# Tuning a minibinder against hydroxymyristoyl-ACP dehydratase

The target, hydroxymyristoyl-ACP dehydratase from Bacteroidota: MLVQGKPILDIIPQRPPFVMIDALVECDRTSSISGLYITEDNIFSENGLFTEPGLIENIAQTVAAGASYYFKNFGDGGDEVPMGYIGAIKDLEINFLPKVNSNITTEVKTMHEILDITIIVGKVFSDGKLAAECSMKIFIDRANEILKL

The starting minibinder, 93 residues long: MDFGIIIVADEKKEEKAKEVVKEFKEDPEKFVEKVKDLEYLIKLLRNLVKDDDEDEDDLPEMEAEEFENGAVYAEARDKNKNLKGYIKVFKDN

Co-folded model of the target and the binder:
Amino acid sequence: MLVQGKPILDIIPQRPPFVMIDALVECDRTSSISGLYITEDNIFSENGLFTEPGLIENIAQTVAAGASYYFKNFGDGGDEVPMGYIGAIKDLEINFLPKVNSNITTEVKTMHEILDITIIVGKVFSDGKLAAECSMKIFIDRANEILKL
Amino acid sequence: MDFGIIIVADEKKEEKAKEVVKEFKEDPEKFVEKVKDLEYLIKLLRNLVKDDDEDEDDLPEMEAEEFENGAVYAEARDKNKNLKGYIKVFKDN
């Protein structure tokens, strides 16, 4: 467990009510694993289920958190403030929607990384079963070091 | 006051999405005031998800919401309820 709870806000640009991870379990340069406990009051929970926008955000935030954590802890030691990103969905396959009051685990792997463009595949697991899989193109726009003032 | 923006759009609309983010970054406070008009937010999203060769009868369904903390969200779905994209704008607490 690398990051858990409120400190997650230091490694993703999203803020409430759009925070869709609550833990970063593992990461290396090309992969990350996150966790989320899905509550009934989550904005993407409907009829007791965690819906498609939540799954997409969960995958995207896993990418952002892993990249930010890796850069901060294994990079040149500079601070980096997350700003925002643009995602493009290439493929989304949903086998089932996770239930409210359950935990999901999300695994992302970087397939290609060219300049500020990252292509990833994300997999969301609920109760040990593959709930969703998504291929995404991610553009991460980061604040420069001037924001350290 | 810090703000964030997240856009999920069709891959073909990548450059248009970058233009929206650029406008946001140039003047975040002005951008936030504009998108409090949810019809404007929906218009932005429509331009990011509309396929040029789609039938006019197959236009995406749009929904938008403002939350109590001032965050705004809009999403677009096709006629089969598949998510086509979304925009959200939020504040740093």
């Amino acid at each position: 467990m690398l990051v858990q709870g409120k400190p997650i806000l230091d490694i993703i640009p999203q803020r409430p009510p759009f925070v869709m991870i609550d833990a970063l379990v593992e990461c290396d340069r090309t992969s990350s694993i996150s966790g989320l406990y899905i509550t009934e009051d989550n904005i993407f929970s409907e009829n007791g289920l965690f819906t498609e926008p939540g799954l997409i955000e969960n995958i995207a935030q896993t990418v952002a958190a892993g990249a930010s954590y890796y850069f901060k802890n294994f990079g040149d030691g500079g601070d980096e403030v997350p700003m925002g990103y643009i995602g493009a969905i290439k493929d989304l396959e949903i086998n089932f929607l996770p239930k409210v009051n359950s935990n999901i685990t999300t695994e992302v792997k970087t397939m290609h990384e060219i300049l500020d463009i990252t292509i990833i595949v994300g997999k969301v697991f609920s109760d040990g079963k593959l709930a969703a899989e998504c291929s995404m193109k991610i553009f991460i726009d980061r604040a420069n070091e001037i924001l350290k003032l | 006051m810090d703000f964030g923006i997240i856009i999920v759009a069709d891959e073909k609309k990548e450059e248009k999405a970058k233009e929206v983010v650029k406008e946001f970054k140039e003047d975040p406070e002005k951008f936030v005031e504009k998108v409090k008009d949810l019809e404007y937010l929906i218009k932005l999203l429509r331009n990011l998800v509309k396929d040029d060769d789609e039938d006019e009868d197959d236009l995406p369904e749009m929904e938008a919401e403002e939350f109590e903390n001032g965050a705004v969200y809009a999403e677009a779905r096709d006629k089969n309820k598949n998510l086509k994209g979304y925009i959200k704008v939020f504040k740093d607490n």

The binder's first strand pairs with a target strand around Gly87, and its first helix lies over the target's Ile86 and Phe139. The rest of its sheet covers a target loop, Pro13 to Phe18, and a helix bearing Glu57. All structures and binding effects here are computed, and none has been tested experimentally.

Each design is compared with the best so far, called the parent sequence. Mutations are always in the binder.

## 1. What does p.Glu14Ala + p.Phe67Pro do?

In the binder's first helix, Glu14 forms a salt bridge with target Lys137 and touches Phe139. Its second-strand Phe67 rests against target Pro17, Phe18 and Ile43. Computed binding goes down, and no reliable pose emerges. The lost charge pair could be responsible, as could proline disrupting the strand.

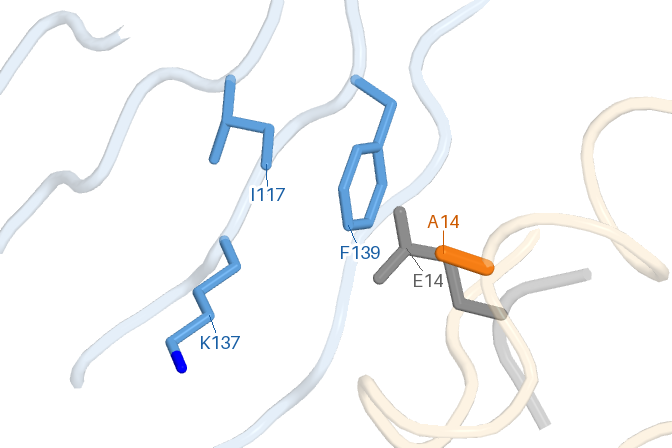
The p.Glu14Ala site near target Lys137 and Phe139, with the old side chain gray, the new one orange and target residues blue. Here and below, any dashes link polar atoms that lie close in one sampled model; the text counts only contacts that most of the models share.

## 2. How does p.Ile5Gln + p.Ile7Val fare?

On the binder's first strand, Ile5 grazes target Gly84 and Tyr85, while Ile7 shares a backbone hydrogen bond with target Gly87. The modelled interaction gets much stronger, and this becomes the parent sequence.

The new Gln5 hydrogen-bonds to target Gln14 and the Gly84 backbone, and Val7 nestles against target Gly87 and Ile89. Backbone pairing moves to binder Ile6, which bonds with target Tyr85 and Gly87. The strand may sit better, though neither mutation can be credited alone.

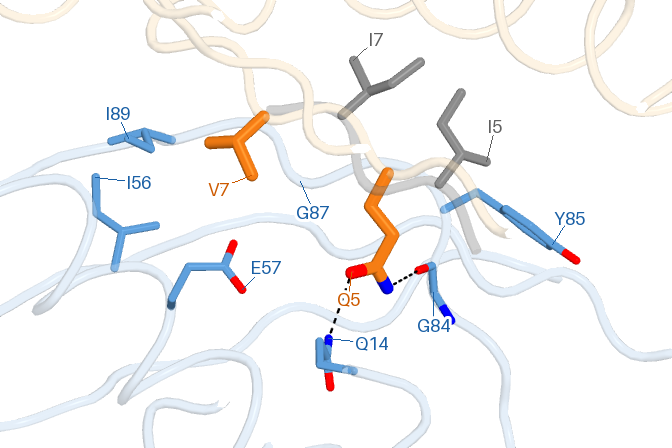
The p.Ile5Gln + p.Ile7Val sites with target Gln14, Gly84, Gly87 and Ile89.

## 3. What happens with p.Lys88Tyr?

The binder's fourth-strand Lys88 lies against target Phe18 and forms a salt bridge with Glu57. The mutation is expected to help, and it joins the parent sequence.

Tyrosine still touches both residues and hydrogen-bonds to target Gln14 and Glu57. A ring tipped with a hydroxyl probably suits this partly greasy, partly polar spot. The first strand also adjusts: binder Val7 pairs with target Gly87, while binder Gln5 loses its hydrogen bonds.

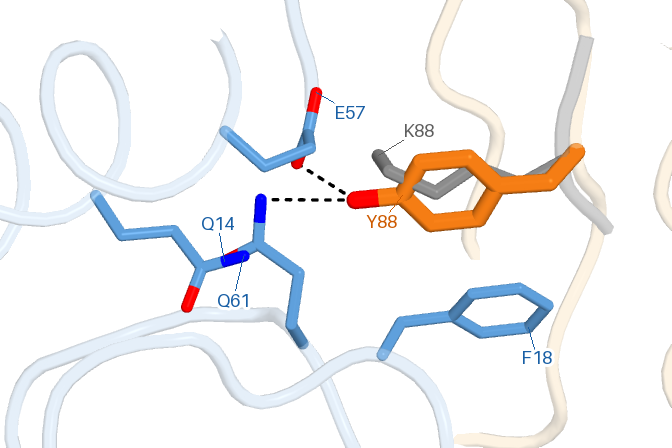
The p.Lys88Tyr site with target Gln14, Phe18, Glu57 and Gln61.

## 4. What comes of p.Ala9Leu + p.Phe90Gln?

Binder Ala9 makes backbone hydrogen bonds with target Gly87 and Ile89. On the binder's fourth strand, Phe90 covers target Pro13, Gln14, Arg15 and Phe18. The modelled interaction gets weaker.

Leucine touches target Ile56 and Ile89, and glutamine bonds to the target loop's backbone, but the pose shifts and strand pairing is lost at binder positions 7 and 9. Added bulk, the missing ring or both may be to blame.

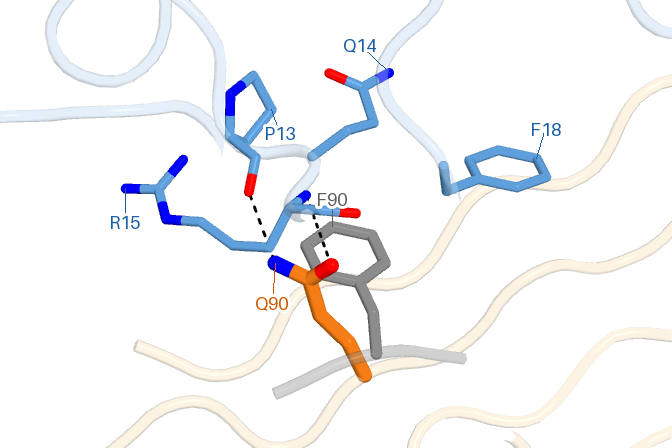
The p.Phe90Gln site with target Pro13, Gln14, Arg15 and Phe18.

## 5. What about p.Phe90Arg?

Here only the binder ring covering that target loop changes. Computed binding drops. Arginine hydrogen-bonds to the backbone of target Pro13, but brings its positive charge close to Arg15. Together with the glutamine result, this suggests that hydrogen bonds poorly replace broad aromatic packing here.

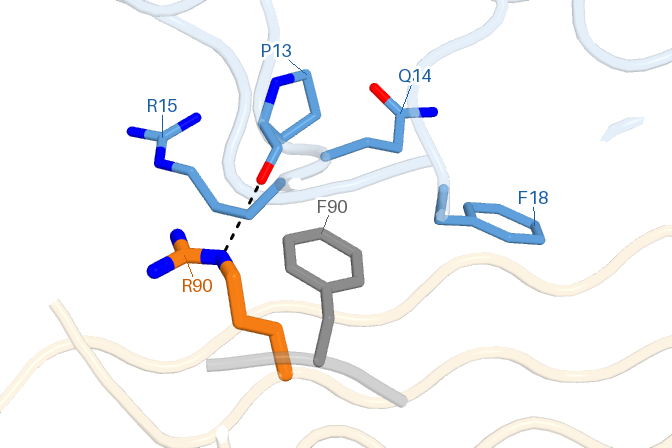
The p.Phe90Arg site with target Pro13, Gln14, Arg15 and Phe18.

## 6. How does p.Val8Leu + p.Tyr86Asn compare?

Binder Val8 contacts target Gly87 and Ile89. The binder's fourth-strand Tyr86 lies along target Pro53, Ile56 and Glu57, hydrogen-bonding to the last. The pair is expected to hurt considerably.

Leucine keeps only target Gly87, and asparagine just brushes Pro53. Asparagine is probably too short to span the target helix, although leucine may contribute to the loss.

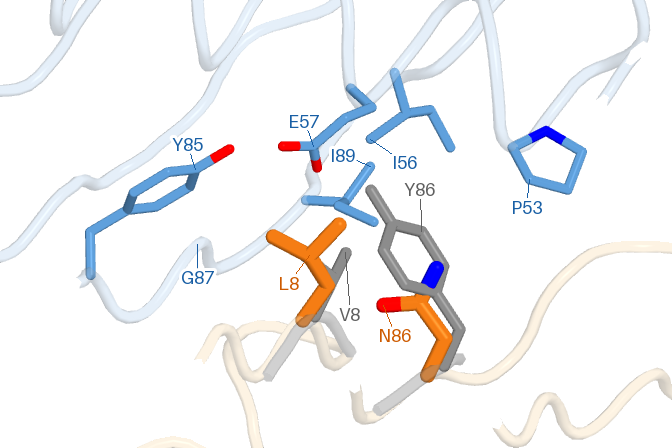
The p.Val8Leu + p.Tyr86Asn sites with target Pro53, Ile56, Glu57, Gly87 and Ile89.

## 7. What does p.Glu11Tyr + p.Tyr86Lys change?

Glu11, in a binder loop, touches target Ala88, Ile89 and Lys90 and pairs with the Ile89 backbone. Binder Tyr86 spans the target helix. Computed binding falls sharply. The binder cannot be placed with confidence, so contacts cannot explain the result.

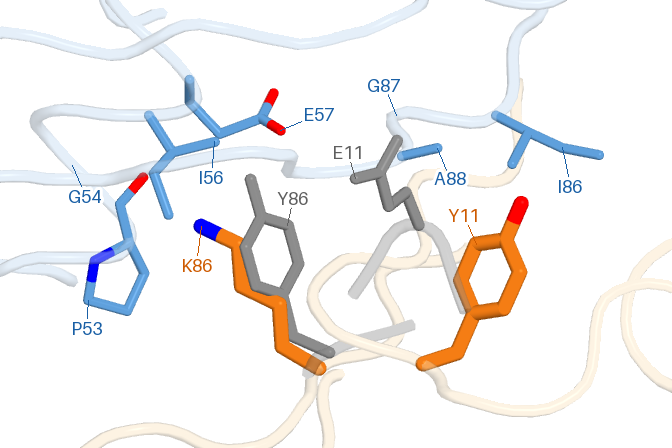
The p.Glu11Tyr + p.Tyr86Lys variant laid onto the parent's pose, with target Pro53, Ile56, Glu57 and Ala88.

## 8. What is the effect of p.Ala17Val?

Ala17, in the binder's first helix, sits against target Ile86. The modelled interaction becomes much weaker. Valine finds no lasting target contact, and binder Val7 loses its backbone bond to target Gly87. A branched side chain probably cannot fit where alanine does without disturbing the nearby strand.

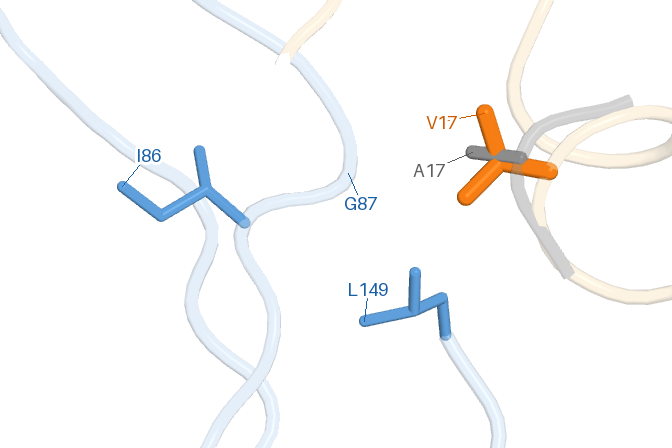
The p.Ala17Val site with target Ile86, Gly87 and Leu149.

## 9. How does p.Asp2Glu fare?

Asp2, near the binder's N-terminus, only skims target Lys148. Computed binding is essentially unchanged, and the parent sequence stays. Glutamate keeps the charge and makes no consistent contact, suggesting a peripheral position.

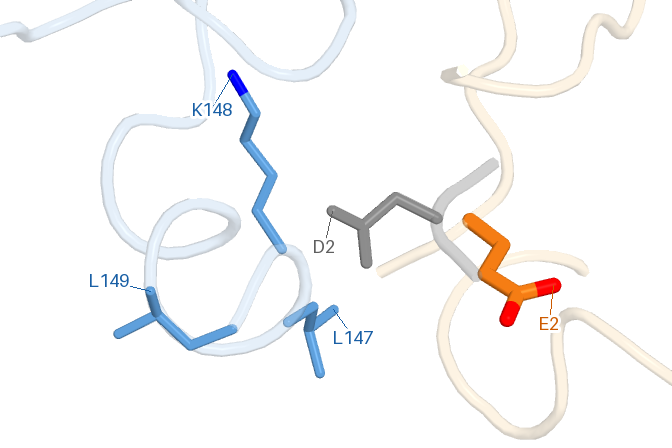
The p.Asp2Glu site with target Leu147, Lys148 and Leu149.

## 10. What happens with p.Ala17Asp + p.Leu83Tyr?

Binder Ala17 meets target Ile86, while Leu83, in a binder loop, leans on target Glu52 and Pro53. Computed binding goes far down, with no dependable pose. A larger, charged residue beside target Ile86 is a plausible cause, given the valine result, but the tyrosine's share is unknown.

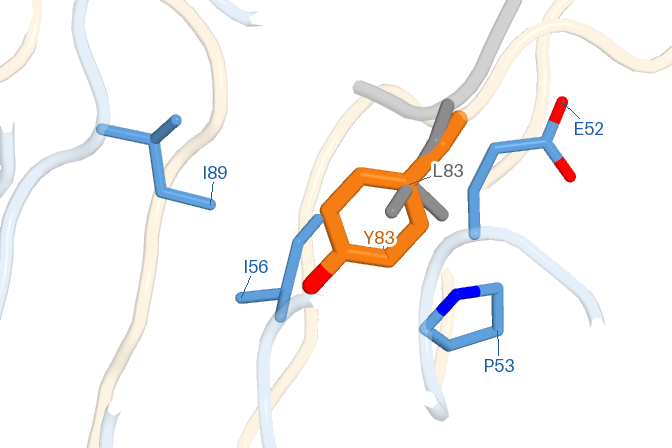
The p.Leu83Tyr site with target Glu52, Pro53, Ile56 and Ile89.

## 11. What comes of p.Ile6Phe + p.Glu75Thr?

Binder Ile6 touches target Tyr85, and the binder's third-strand Glu75 sits near the like-charged target Glu46. The combination is expected to hurt.

Phenylalanine reaches target Pro13, Gln14, Gly84 and Tyr85, while threonine removes the charge and makes no stable contact. Both changes look reasonable, so these contacts leave the loss unexplained.

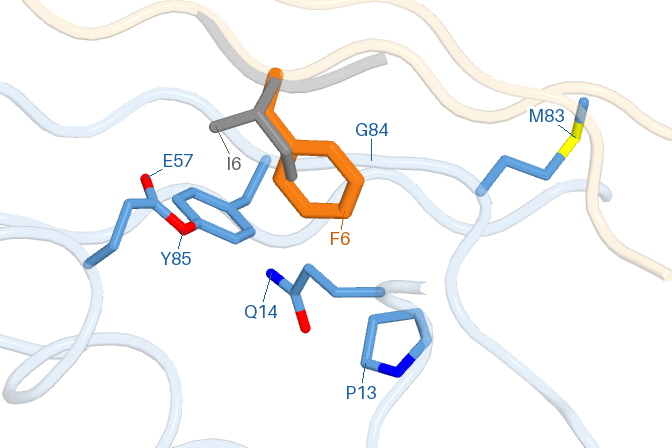
The p.Ile6Phe site with target Pro13, Gln14, Gly84 and Tyr85.

## 12. What does p.Phe67Leu do?

Binder Phe67 spans target Pro17, Phe18 and Ile43. With leucine, the modelled interaction weakens. Only target Pro17 stays in reach, and binder Ala71 also loses touch with target Phe18. This hydrophobic patch appears to need the ring's breadth.

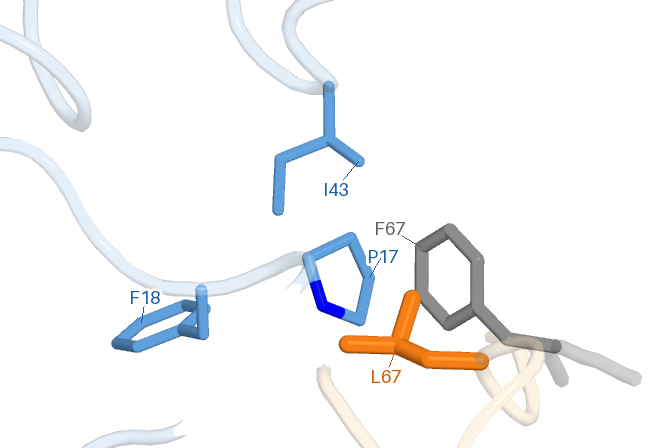
The p.Phe67Leu site with target Pro17, Phe18 and Ile43.

## 13. How does p.Glu11Arg + p.Phe67Arg compare?

Binder Glu11 lies along target Ala88 to Lys90, and binder Phe67 covers the patch around target Phe18. Computed binding drops steeply.

The pose shifts, with binder Arg11 close to the positive target Lys90 and Lys137. Binder Arg67 holds only target Ile43, through packing and a hydrogen bond to its backbone. Repulsion and lost aromatic packing may both matter.

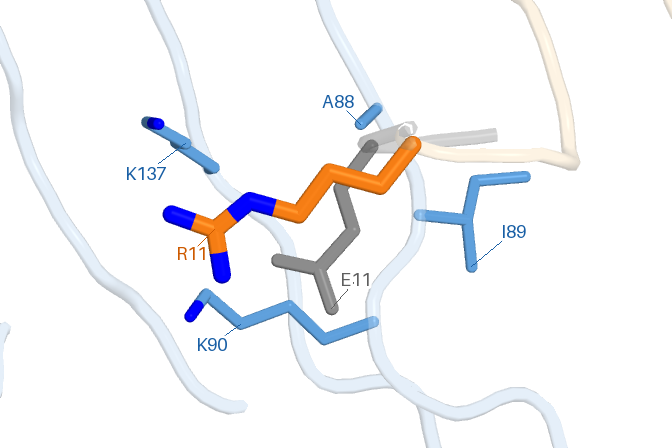
The p.Glu11Arg site with target Ala88, Ile89, Lys90 and Lys137.

## 14. What about p.Ala71Val + p.Tyr86Met?

The binder's third-strand Ala71 touches target Phe18, while its Tyr86 lies on the target helix and bonds to Glu57 there. These mutations are expected to hurt a great deal.

Both replacements keep their packing partners, but the hydrogen bond disappears, the pose moves and the first strand changes its pairing. The missing hydroxyl or crowding by valine could be responsible.

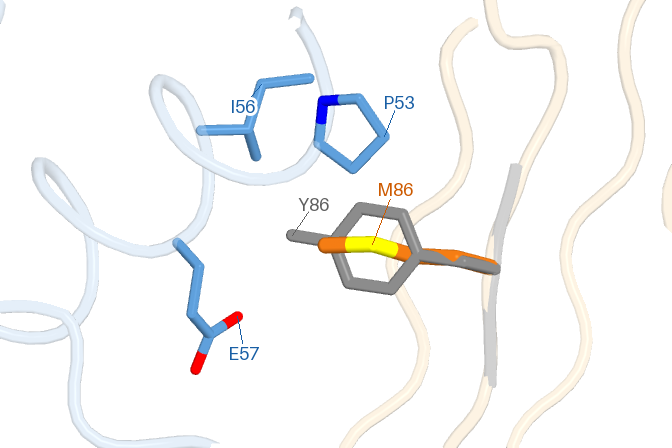
The p.Tyr86Met site with target Pro53, Ile56 and Glu57.

## 15. What is the effect of p.Ile6Val?

Binder Ile6 rests on target Tyr85. The modelled interaction stays about the same, so the parent sequence is kept. Valine preserves that contact, suggesting that isoleucine's extra carbon adds little.

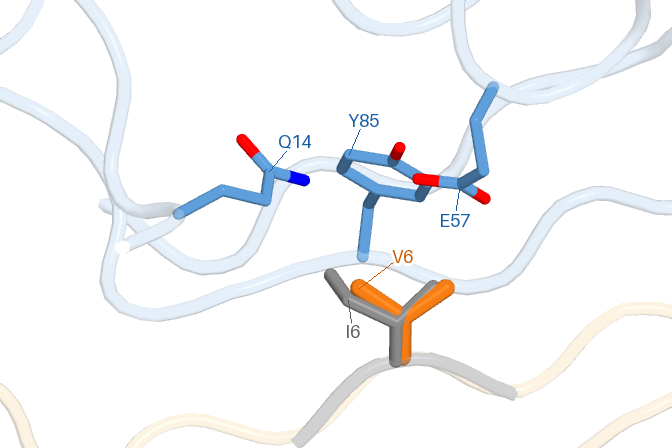
The p.Ile6Val site with target Gln14, Glu57 and Tyr85.

## What this target wants

The best overall is design 3, carrying p.Ile5Gln + p.Ile7Val + p.Lys88Tyr: MDFGQIVVADEKKEEKAKEVVKEFKEDPEKFVEKVKDLEYLIKLLRNLVKDDDEDEDDLPEMEAEEFENGAVYAEARDKNKNLKGYIYVFKDN

Its interface is confidently modelled, and its predicted binding is far stronger than the starting design's.

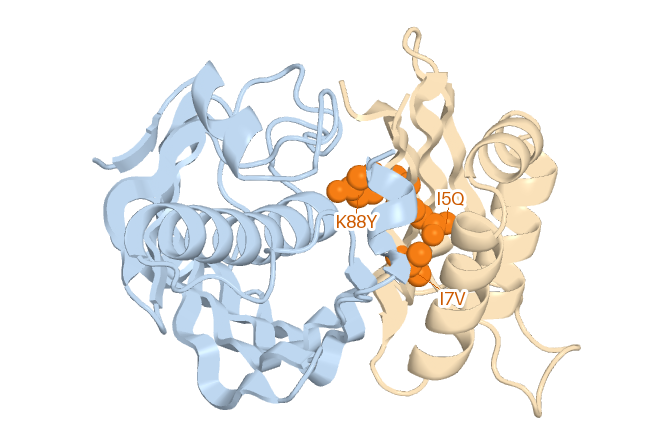
The final complex, with the target pale blue, the binder pale orange and the side chains changed by p.Ile5Gln + p.Ile7Val + p.Lys88Tyr as orange spheres.

The predictions favor a binder strand of compact residues, Val7, Val8 and Ala9, paired with the target backbone at Gly87 and Ile89. Binder position 6 accepts isoleucine or valine, while position 17 does best as a small alanine against target Ile86.

They also favor aromatic residues across the binder's sheet: Phe67 and Phe90 cover the target's Pro13 to Phe18 loop, and Tyr86 and Tyr88 combine packing with hydrogen bonds to target Glu57. Single mutations support binder positions 67, 88 and 90, whereas the case for Tyr86 rests on paired changes.

The models argue against adding bulk at binder position 17, replacing those rings with aliphatic or polar side chains, and placing positive charge beside target Arg15 or, less certainly, Lys90 and Lys137.